Biochemist: The target is a bacterial HTH hxlR-type domain-containing protein, and the binder is an 88-residue minibinder.

Target: MQNFHPNGNCPIRDVLSRLGDKWSMLVLITLHTNGTMRFSDIHKTIADVSQRMLTVTLRTLESDGLVKRKVYAEVPPRVEYCLTERGLSLIPHLEGLVNWALQQMPGIMESREKNDSVQKPM

Starting binder: MSTLELLLNVAESYGFSEEDRELLREGTEYVEDDVFEEYAEMGKDDEDMLFEFFELTLNVAEKNGDEKYAGVIEKLREKVEEMRAAKQ

Predicted complex (target, then binder):
Amino acid sequence: MQNFHPNGNCPIRDVLSRLGDKWSMLVLITLHTNGTMRFSDIHKTIADVSQRMLTVTLRTLESDGLVKRKVYAEVPPRVEYCLTERGLSLIPHLEGLVNWALQQMPGIMESREKNDSVQKPM
Amino acid sequence: MSTLELLLNVAESYGFSEEDRELLREGTEYVEDDVFEEYAEMGKDDEDMLFEFFELTLNVAEKNGDEKYAGVIEKLREKVEEMRAAKQ
């Protein structure tokens, strides 16, 4: 198919390629829920993310203007992360997806179980 | 080899003397482990983040009245400026 890529005004492809992973969504929701956090506090909250992946995720979110990194040159130095206004504007859409998943997951699991059982040979 | 030792080896490759590197090491005592590990991880992809980290820690040490770091801080600032110029 010649049009794998709809003509160049498809912002959702760009957004999904950069932010469509679970780590990006989890970090944004975590910062919304808890407010301003240090790296180690985010890492403790998302315990299954590696330090490397969390770092890459935060740098991508900062680069896209969704997260702000605050550096305080005090004794001792402190670094914190929070959502920007752009990051906050994304939250209702992520919450919508979360709420949909909560409502639909029982039916999804039931359908998955039925289809898996029917397709299995005896 | 520790993460700090690896970072100090990077500083050596940029011409920082053993005396300078000992001052860099002392500066890291002013930071909590989470800040250090965060900057060390960023530095894997962007070495000027390592020099900005060292500058941050030594500026904090100097602010508390310890002026022995001034020379190495100046060298760090020059190196960061060189790296920024090379990226344009």
């Amino acid at each position: 198919m010649q049009n794998f890529h709809p003509n160049g005004n498809c912002p959702i492809r760009d957004v999904l390629s950069r932010l469509g992973d679970k780590w990006s969504m989890l970090v944004l929701i975590t910062l919304h829920t808890n407010g301003t956090m240090r790296f180690s506090d985010i890492h403790k909250t998302i315990a299954d993310v590696s330090q490397r992946m969390l770092t890459v995720t935060l740098r991508t979110l900062e680069s896209d203007g969704l997260v702000k990194r605050k550096v305080y040159a005090e004794v001792p130095p402190r670094v914190e992360y929070c959502l920007t206004e752009r990051g906050l504007s994304l939250i209702p859409h992520l919450e919508g997806l979360v709420n949909w998943a909560l409502q639909q997951m029982p039916g999804i699991m039931e359908s998955r179980e039925k289809n898996d059982s029917v397709q299995k040979p005896m | 080899m520790s993460t700090l030792e690896l970072l100090l080896n990077v500083a050596e490759s940029y011409g920082f003397s053993e005396e300078d590197r000992e001052l860099l090491r002392e500066g890291t005592e002013y930071v909590e482990d989470d800040v250090f590990e965060e900057y060390a991880e960023m530095g894997k992809d962007d070495e000027d983040m390592l020099f900005e980290f060292f500058e941050l820690t030594l500026n904090v040490a100097e602010k508390n009245g310890d002026e022995k770091y001034a020379g190495v801080i100046e060298k760090l600032r020059e190196k960061v400026e060189e790296m920024r110029a090379a990226k344009q």

What is the site like?

Structural biologist: On the target, Arg38, Arg52, Arg59 and Arg69 offer positive charge, while Val71, Ala73, Val75, Pro76 and Pro77 form a nonpolar stretch of strand and loop. All the structures and changes in binding here are computed, and none has been checked by experiment.

Biochemist: With the starting binder as the working design, what does changing methionine 42 to aspartate do?

Structural biologist: It brings a large predicted loss. Met42, in helix 3, lies against the target's Arg59 and Arg69. The variant cannot be placed reliably, but I infer that a short acid cannot replace that packing, even beside arginines.

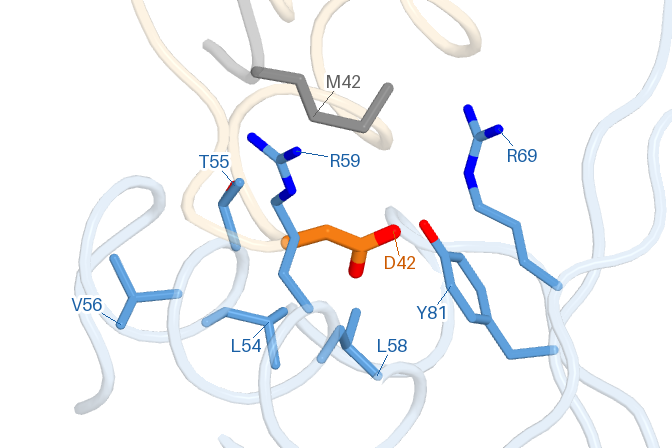
Methionine 42 to aspartate is overlaid on the earlier pose near target Arg59 and Arg69, with the old side chain gray, the new one orange and target residues blue. Throughout, dashed lines are the polar contacts of just the one model drawn; the description keeps to bonds found in a majority of the models.

Biochemist: And aspartate 34 to tryptophan?

Structural biologist: Predicted affinity is much lower. Asp34, in helix 3, makes a salt bridge with target Arg38 and a hydrogen bond to target Ser40. Tryptophan's contacts are uncertain, but it lacks the charge and may be too bulky.

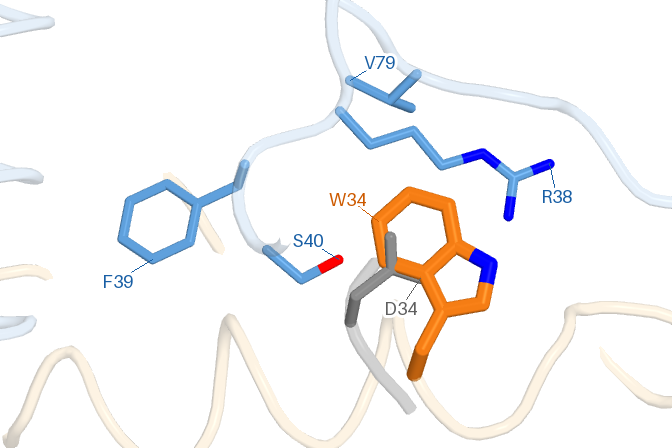
Aspartate 34 to tryptophan is shown with target Arg38 and Ser40.

Biochemist: What about tyrosine 30 to glutamate?

Structural biologist: That variant is far less likely to bind, by the model. Tyr30, in a loop, only grazes target Pro76 and Pro77, and no dependable complex emerges with glutamate. The contacts don't explain so large an effect.

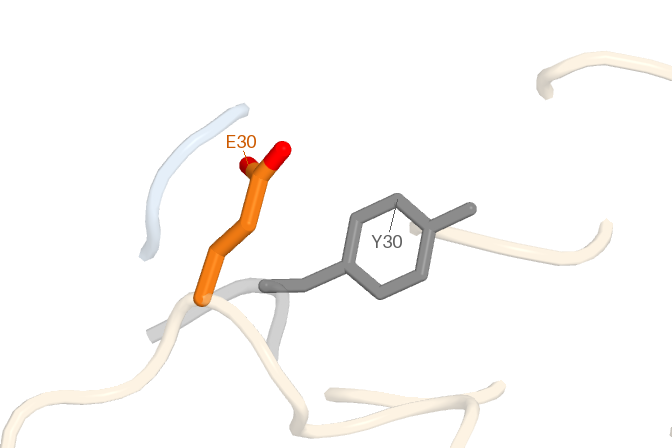
Tyrosine 30 to glutamate is overlaid on the earlier pose, with no target residue close enough to draw.

Biochemist: How does glutamate 32 to isoleucine fare?

Structural biologist: It is predicted to bind much more weakly. From the same loop, Glu32 pairs with target Arg38 and rests on target Pro76. The new arrangement is unclear, but isoleucine cannot form the salt bridge, which probably matters.

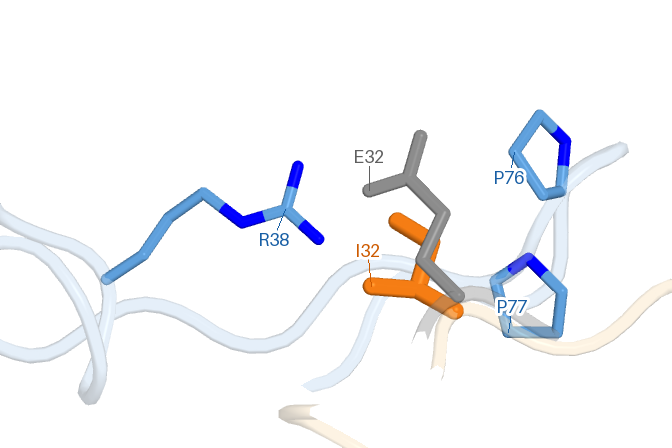
Glutamate 32 to isoleucine is overlaid on the earlier pose beside target Arg38, Pro76 and Pro77.

Biochemist: And glutamate 32 to arginine?

Structural biologist: Again there is a large predicted loss, with no trustworthy placement. Arginine could repel target Arg38, though the missing negative charge is the simplest explanation for both substitutions.

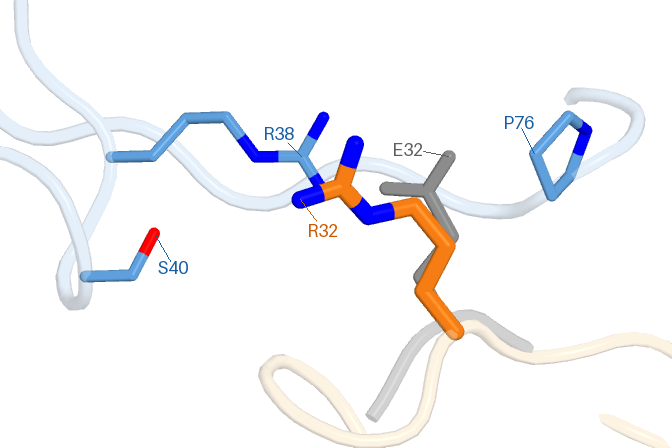
Glutamate 32 to arginine is overlaid on the earlier pose beside target Arg38, Ser40 and Pro76.

Biochemist: What happens with leucine 56 to valine?

Structural biologist: Predicted affinity is lower. Leu56 reaches from helix 4 to target Val71, Ala73 and Pro77. Valine is also nonpolar but may be too short to cover that patch; its contacts remain unresolved.

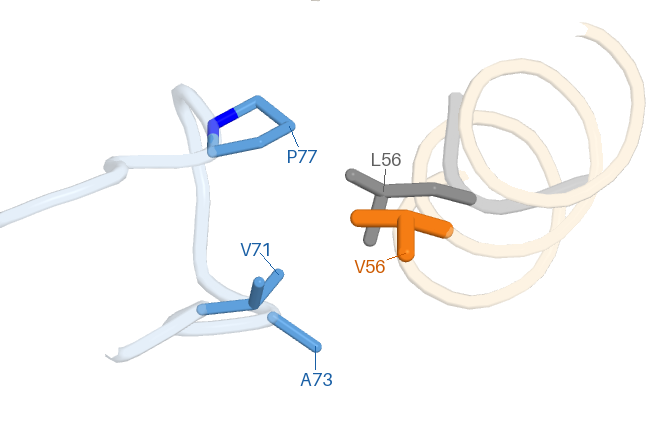
Leucine 56 to valine appears with target Val71, Ala73 and Pro77.

Biochemist: Lysine 44 to serine?

Structural biologist: The variant is predicted to bind more weakly. Lys44, in helix 3, makes only glancing contact with target Arg52, and the serine complex is uncertain, so the contacts offer no clear reason.

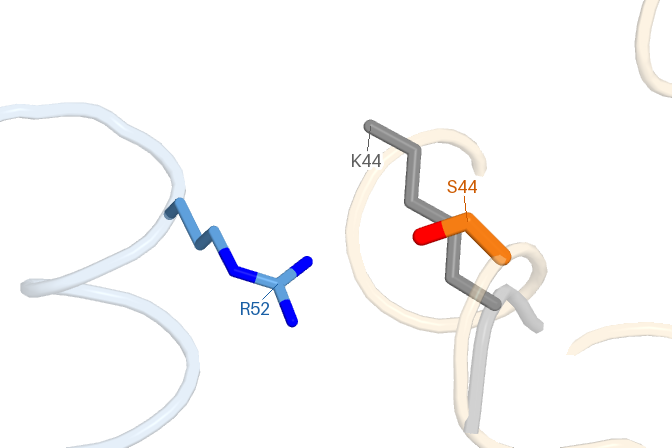
Lysine 44 to serine is shown near target Arg52.

Biochemist: What does the trial of aspartate 34 to proline give?

Structural biologist: A large predicted loss, without a settled pose. Like tryptophan, proline removes the acid that pairs with target Arg38, a plausible shared cause. It may also alter the local backbone.

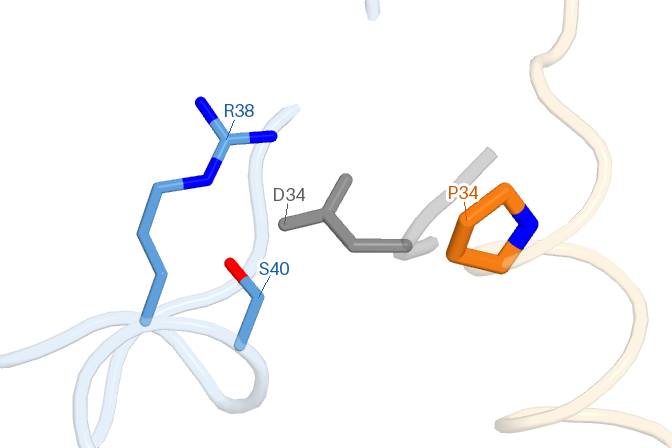
Aspartate 34 to proline is overlaid on the earlier pose near target Arg38 and Ser40.

Biochemist: And tyrosine 39 to phenylalanine?

Structural biologist: By the model, it is much less likely to bind. Tyr39, in helix 3, leans on target Arg69. Phenylalanine lacks only the hydroxyl, which suggests a polar role for that group, although the variant's geometry is unreliable. The working design is still the starting binder.

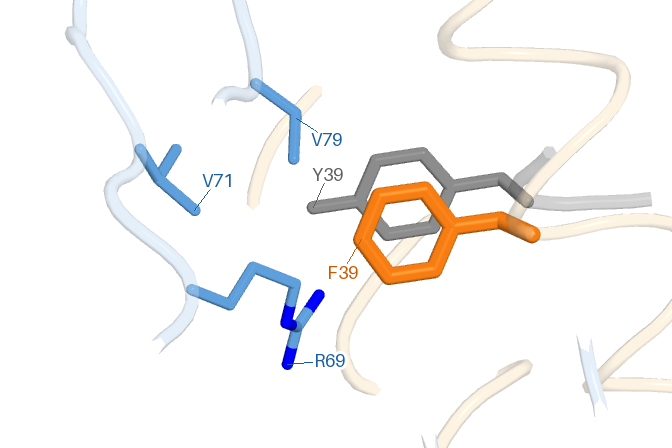
Tyrosine 39 to phenylalanine appears with target Arg69, Val71 and Val79.

Biochemist: What about valine 31 to phenylalanine?

Structural biologist: Predicted affinity is higher, and this becomes the working design. Both side chains reach from the loop to target Pro77, but an aromatic ring may cover proline better. Elsewhere, binder Glu52 gains a salt bridge with target Arg69, binder Met42 meets target Thr55, and binder Tyr39 replaces Val35 against target Val79, so the benefit may be partly indirect.

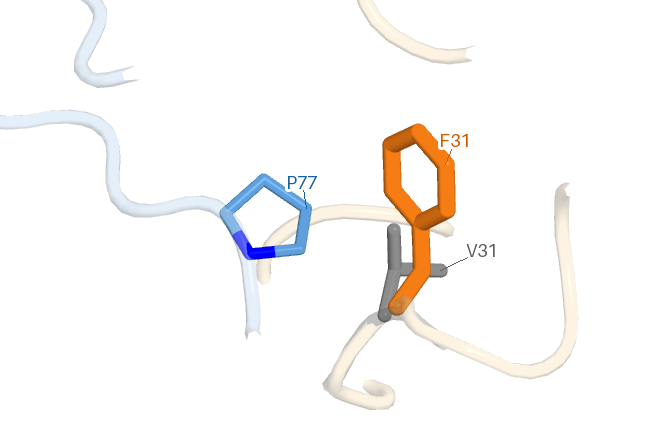
Valine 31 to phenylalanine is shown beside target Pro77.

Biochemist: Valine 72 to isoleucine?

Structural biologist: Predicted affinity is essentially unchanged. Neither side chain makes lasting contact with the target from this position in helix 5, and the working design keeps valine.

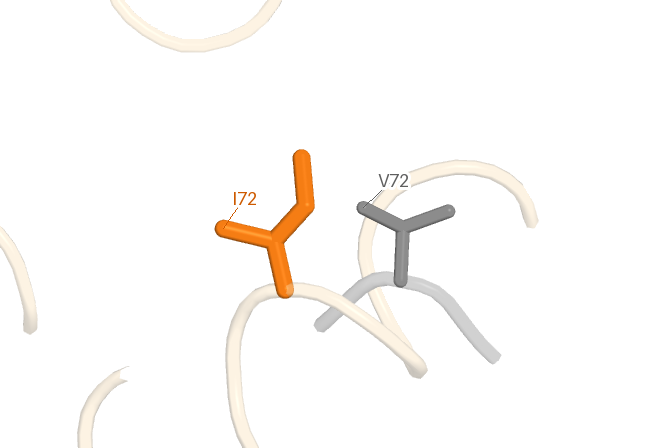
Valine 72 to isoleucine is shown with the old binder overlaid on the new pose and no target residue within drawing range.

Biochemist: How does asparagine 64 to valine fare?

Structural biologist: It is predicted to bind more tightly and is carried forward. Asn64, in helix 4, only brushes target Val75, whereas valine packs against it. That nonpolar match apparently outweighs the packing lost between binder Tyr39 and target Val79, and between binder Glu41 and target Arg52.

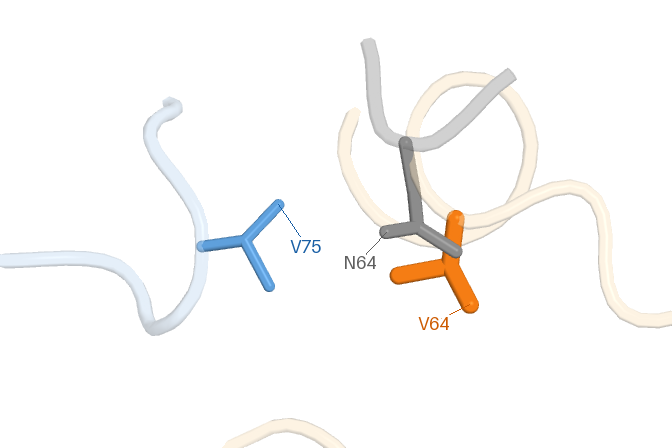
Asparagine 64 to valine appears beside target Val75.

Biochemist: And glutamate 52 to tryptophan?

Structural biologist: Predicted affinity is far lower. Glu52, in helix 4, forms the salt bridge with target Arg69 that appears alongside binder Phe31. The variant has no dependable pose, but trading that charge for bulk is a likely cause.

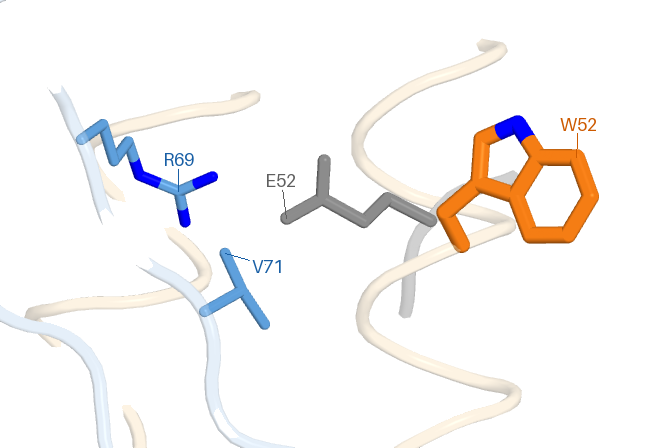
Glutamate 52 to tryptophan is overlaid on the earlier pose near target Arg69 and Val71.

Biochemist: What does methionine 49 to lysine do?

Structural biologist: It gives a predicted loss. Met49, in helix 4, rests on target Arg59. Lysine instead pairs with target Glu62 but lies against target Arg69, where repulsion may offset the new bridge. Despite some added packing elsewhere, binder Met42 also leaves target Arg59, and binder Asp45 loses its bridge to target Arg52.

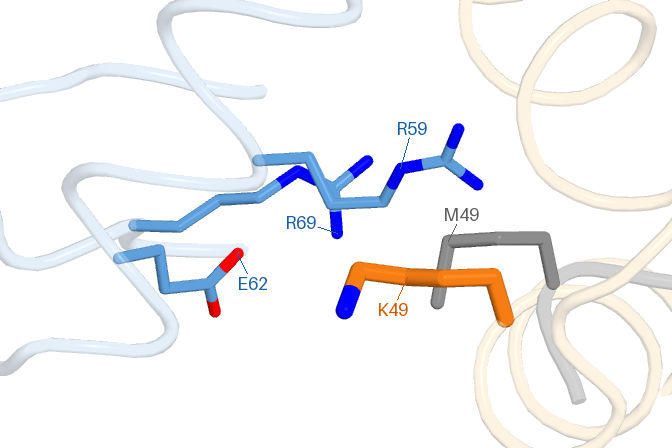
Methionine 49 to lysine is shown with target Arg59, Glu62 and Arg69.

Biochemist: Aspartate 45 to glutamine?

Structural biologist: This variant is less likely to bind, by the model. Asp45, in helix 3, forms a salt bridge with target Arg52, while neutral glutamine merely skims that arginine and target Val56. The lost charge probably contributes, though other contacts shift too, and binder Lys63 loses its hydrogen bond to the backbone of target Ala73.

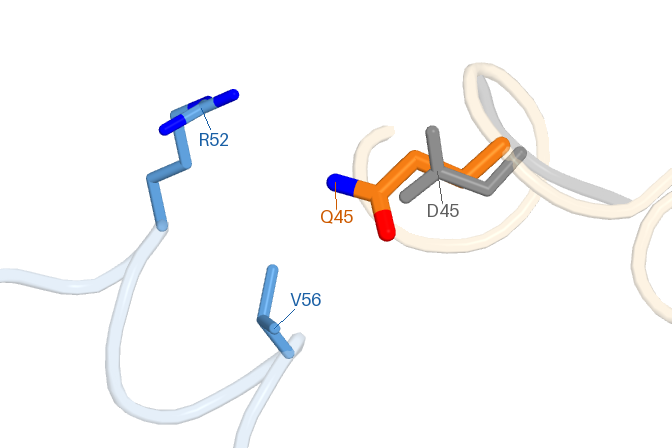
Aspartate 45 to glutamine appears with target Arg52 and Val56.

Biochemist: What about tyrosine 30 to glutamate in the current working design?

Structural biologist: Here it gives a predicted gain and is kept. Tyrosine scarcely reaches target Pro76 and Pro77, whereas glutamate settles against target Val75, although binder Asp34 loses its hydrogen bond and packing with target Ser40. The same substitution gives a large predicted loss in the starting binder. Perhaps binder Phe31 and Val64 reposition the loop, but no trial separates their roles in this reversal.

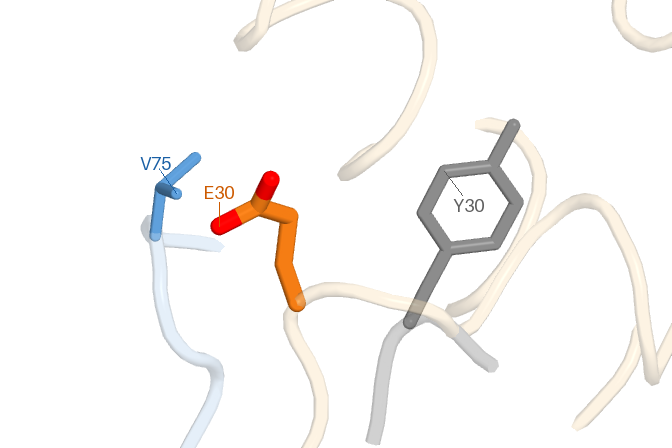
Tyrosine 30 to glutamate is shown beside target Val75.

Biochemist: And lysine 63 to phenylalanine?

Structural biologist: It is predicted to bind far more weakly. Lys63, in helix 4, lies along target Ala73, Glu74 and Val75. Phenylalanine retains only the contact with target Val75, which binder Val64 now loses. The rigid ring may follow the loop poorly and displace its neighbor.

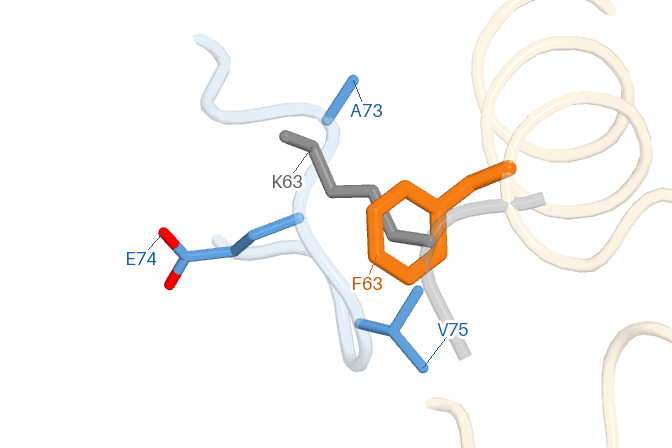
Lysine 63 to phenylalanine appears with target Ala73, Glu74 and Val75.

Biochemist: Which design comes out best overall?

Structural biologist: The one combining valine 31 to phenylalanine, asparagine 64 to valine and tyrosine 30 to glutamate. Its predicted affinity is much higher than the starting binder's, and its interface is modelled with confidence.

Final binder: MSTLELLLNVAESYGFSEEDRELLREGTEEFEDDVFEEYAEMGKDDEDMLFEFFELTLNVAEKVGDEKYAGVIEKLREKVEEMRAAKQ

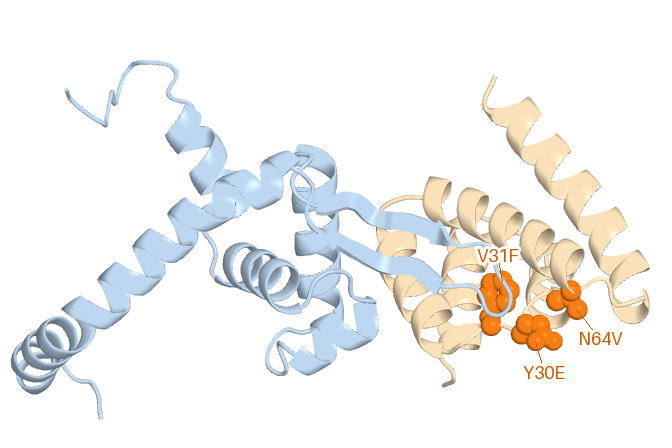
The whole final complex shows the target in pale blue and the binder in pale orange, with side chains that differ from the start as orange spheres.

Biochemist: So what does this target want from a binder?

Structural biologist: The predictions favor acids facing its arginines: binder Glu32 and Asp34 at target Arg38, binder Asp45 at target Arg52, and binder Glu52 at target Arg69. Binder Glu38 and Asp46 also form salt bridges, though neither is varied. Among these charges, the predictions favor keeping the binder's Met42 and Met49, and its Tyr39, which hydrogen bonds to target Arg69 in the final complex.

On the nonpolar stretch, they favor close packing from the binder: an aromatic ring at 31, leucine's reach at 56, valine at 64 and flexible lysine at 63, alongside the untested Val60. Glutamate at 30 is favored only in the design already carrying Phe31 and Val64. They argue against removing the paired acids, adding positive charge beside the target's arginines, shortening the packing side chains at 42 and 56, or putting phenylalanine at 39 or 63.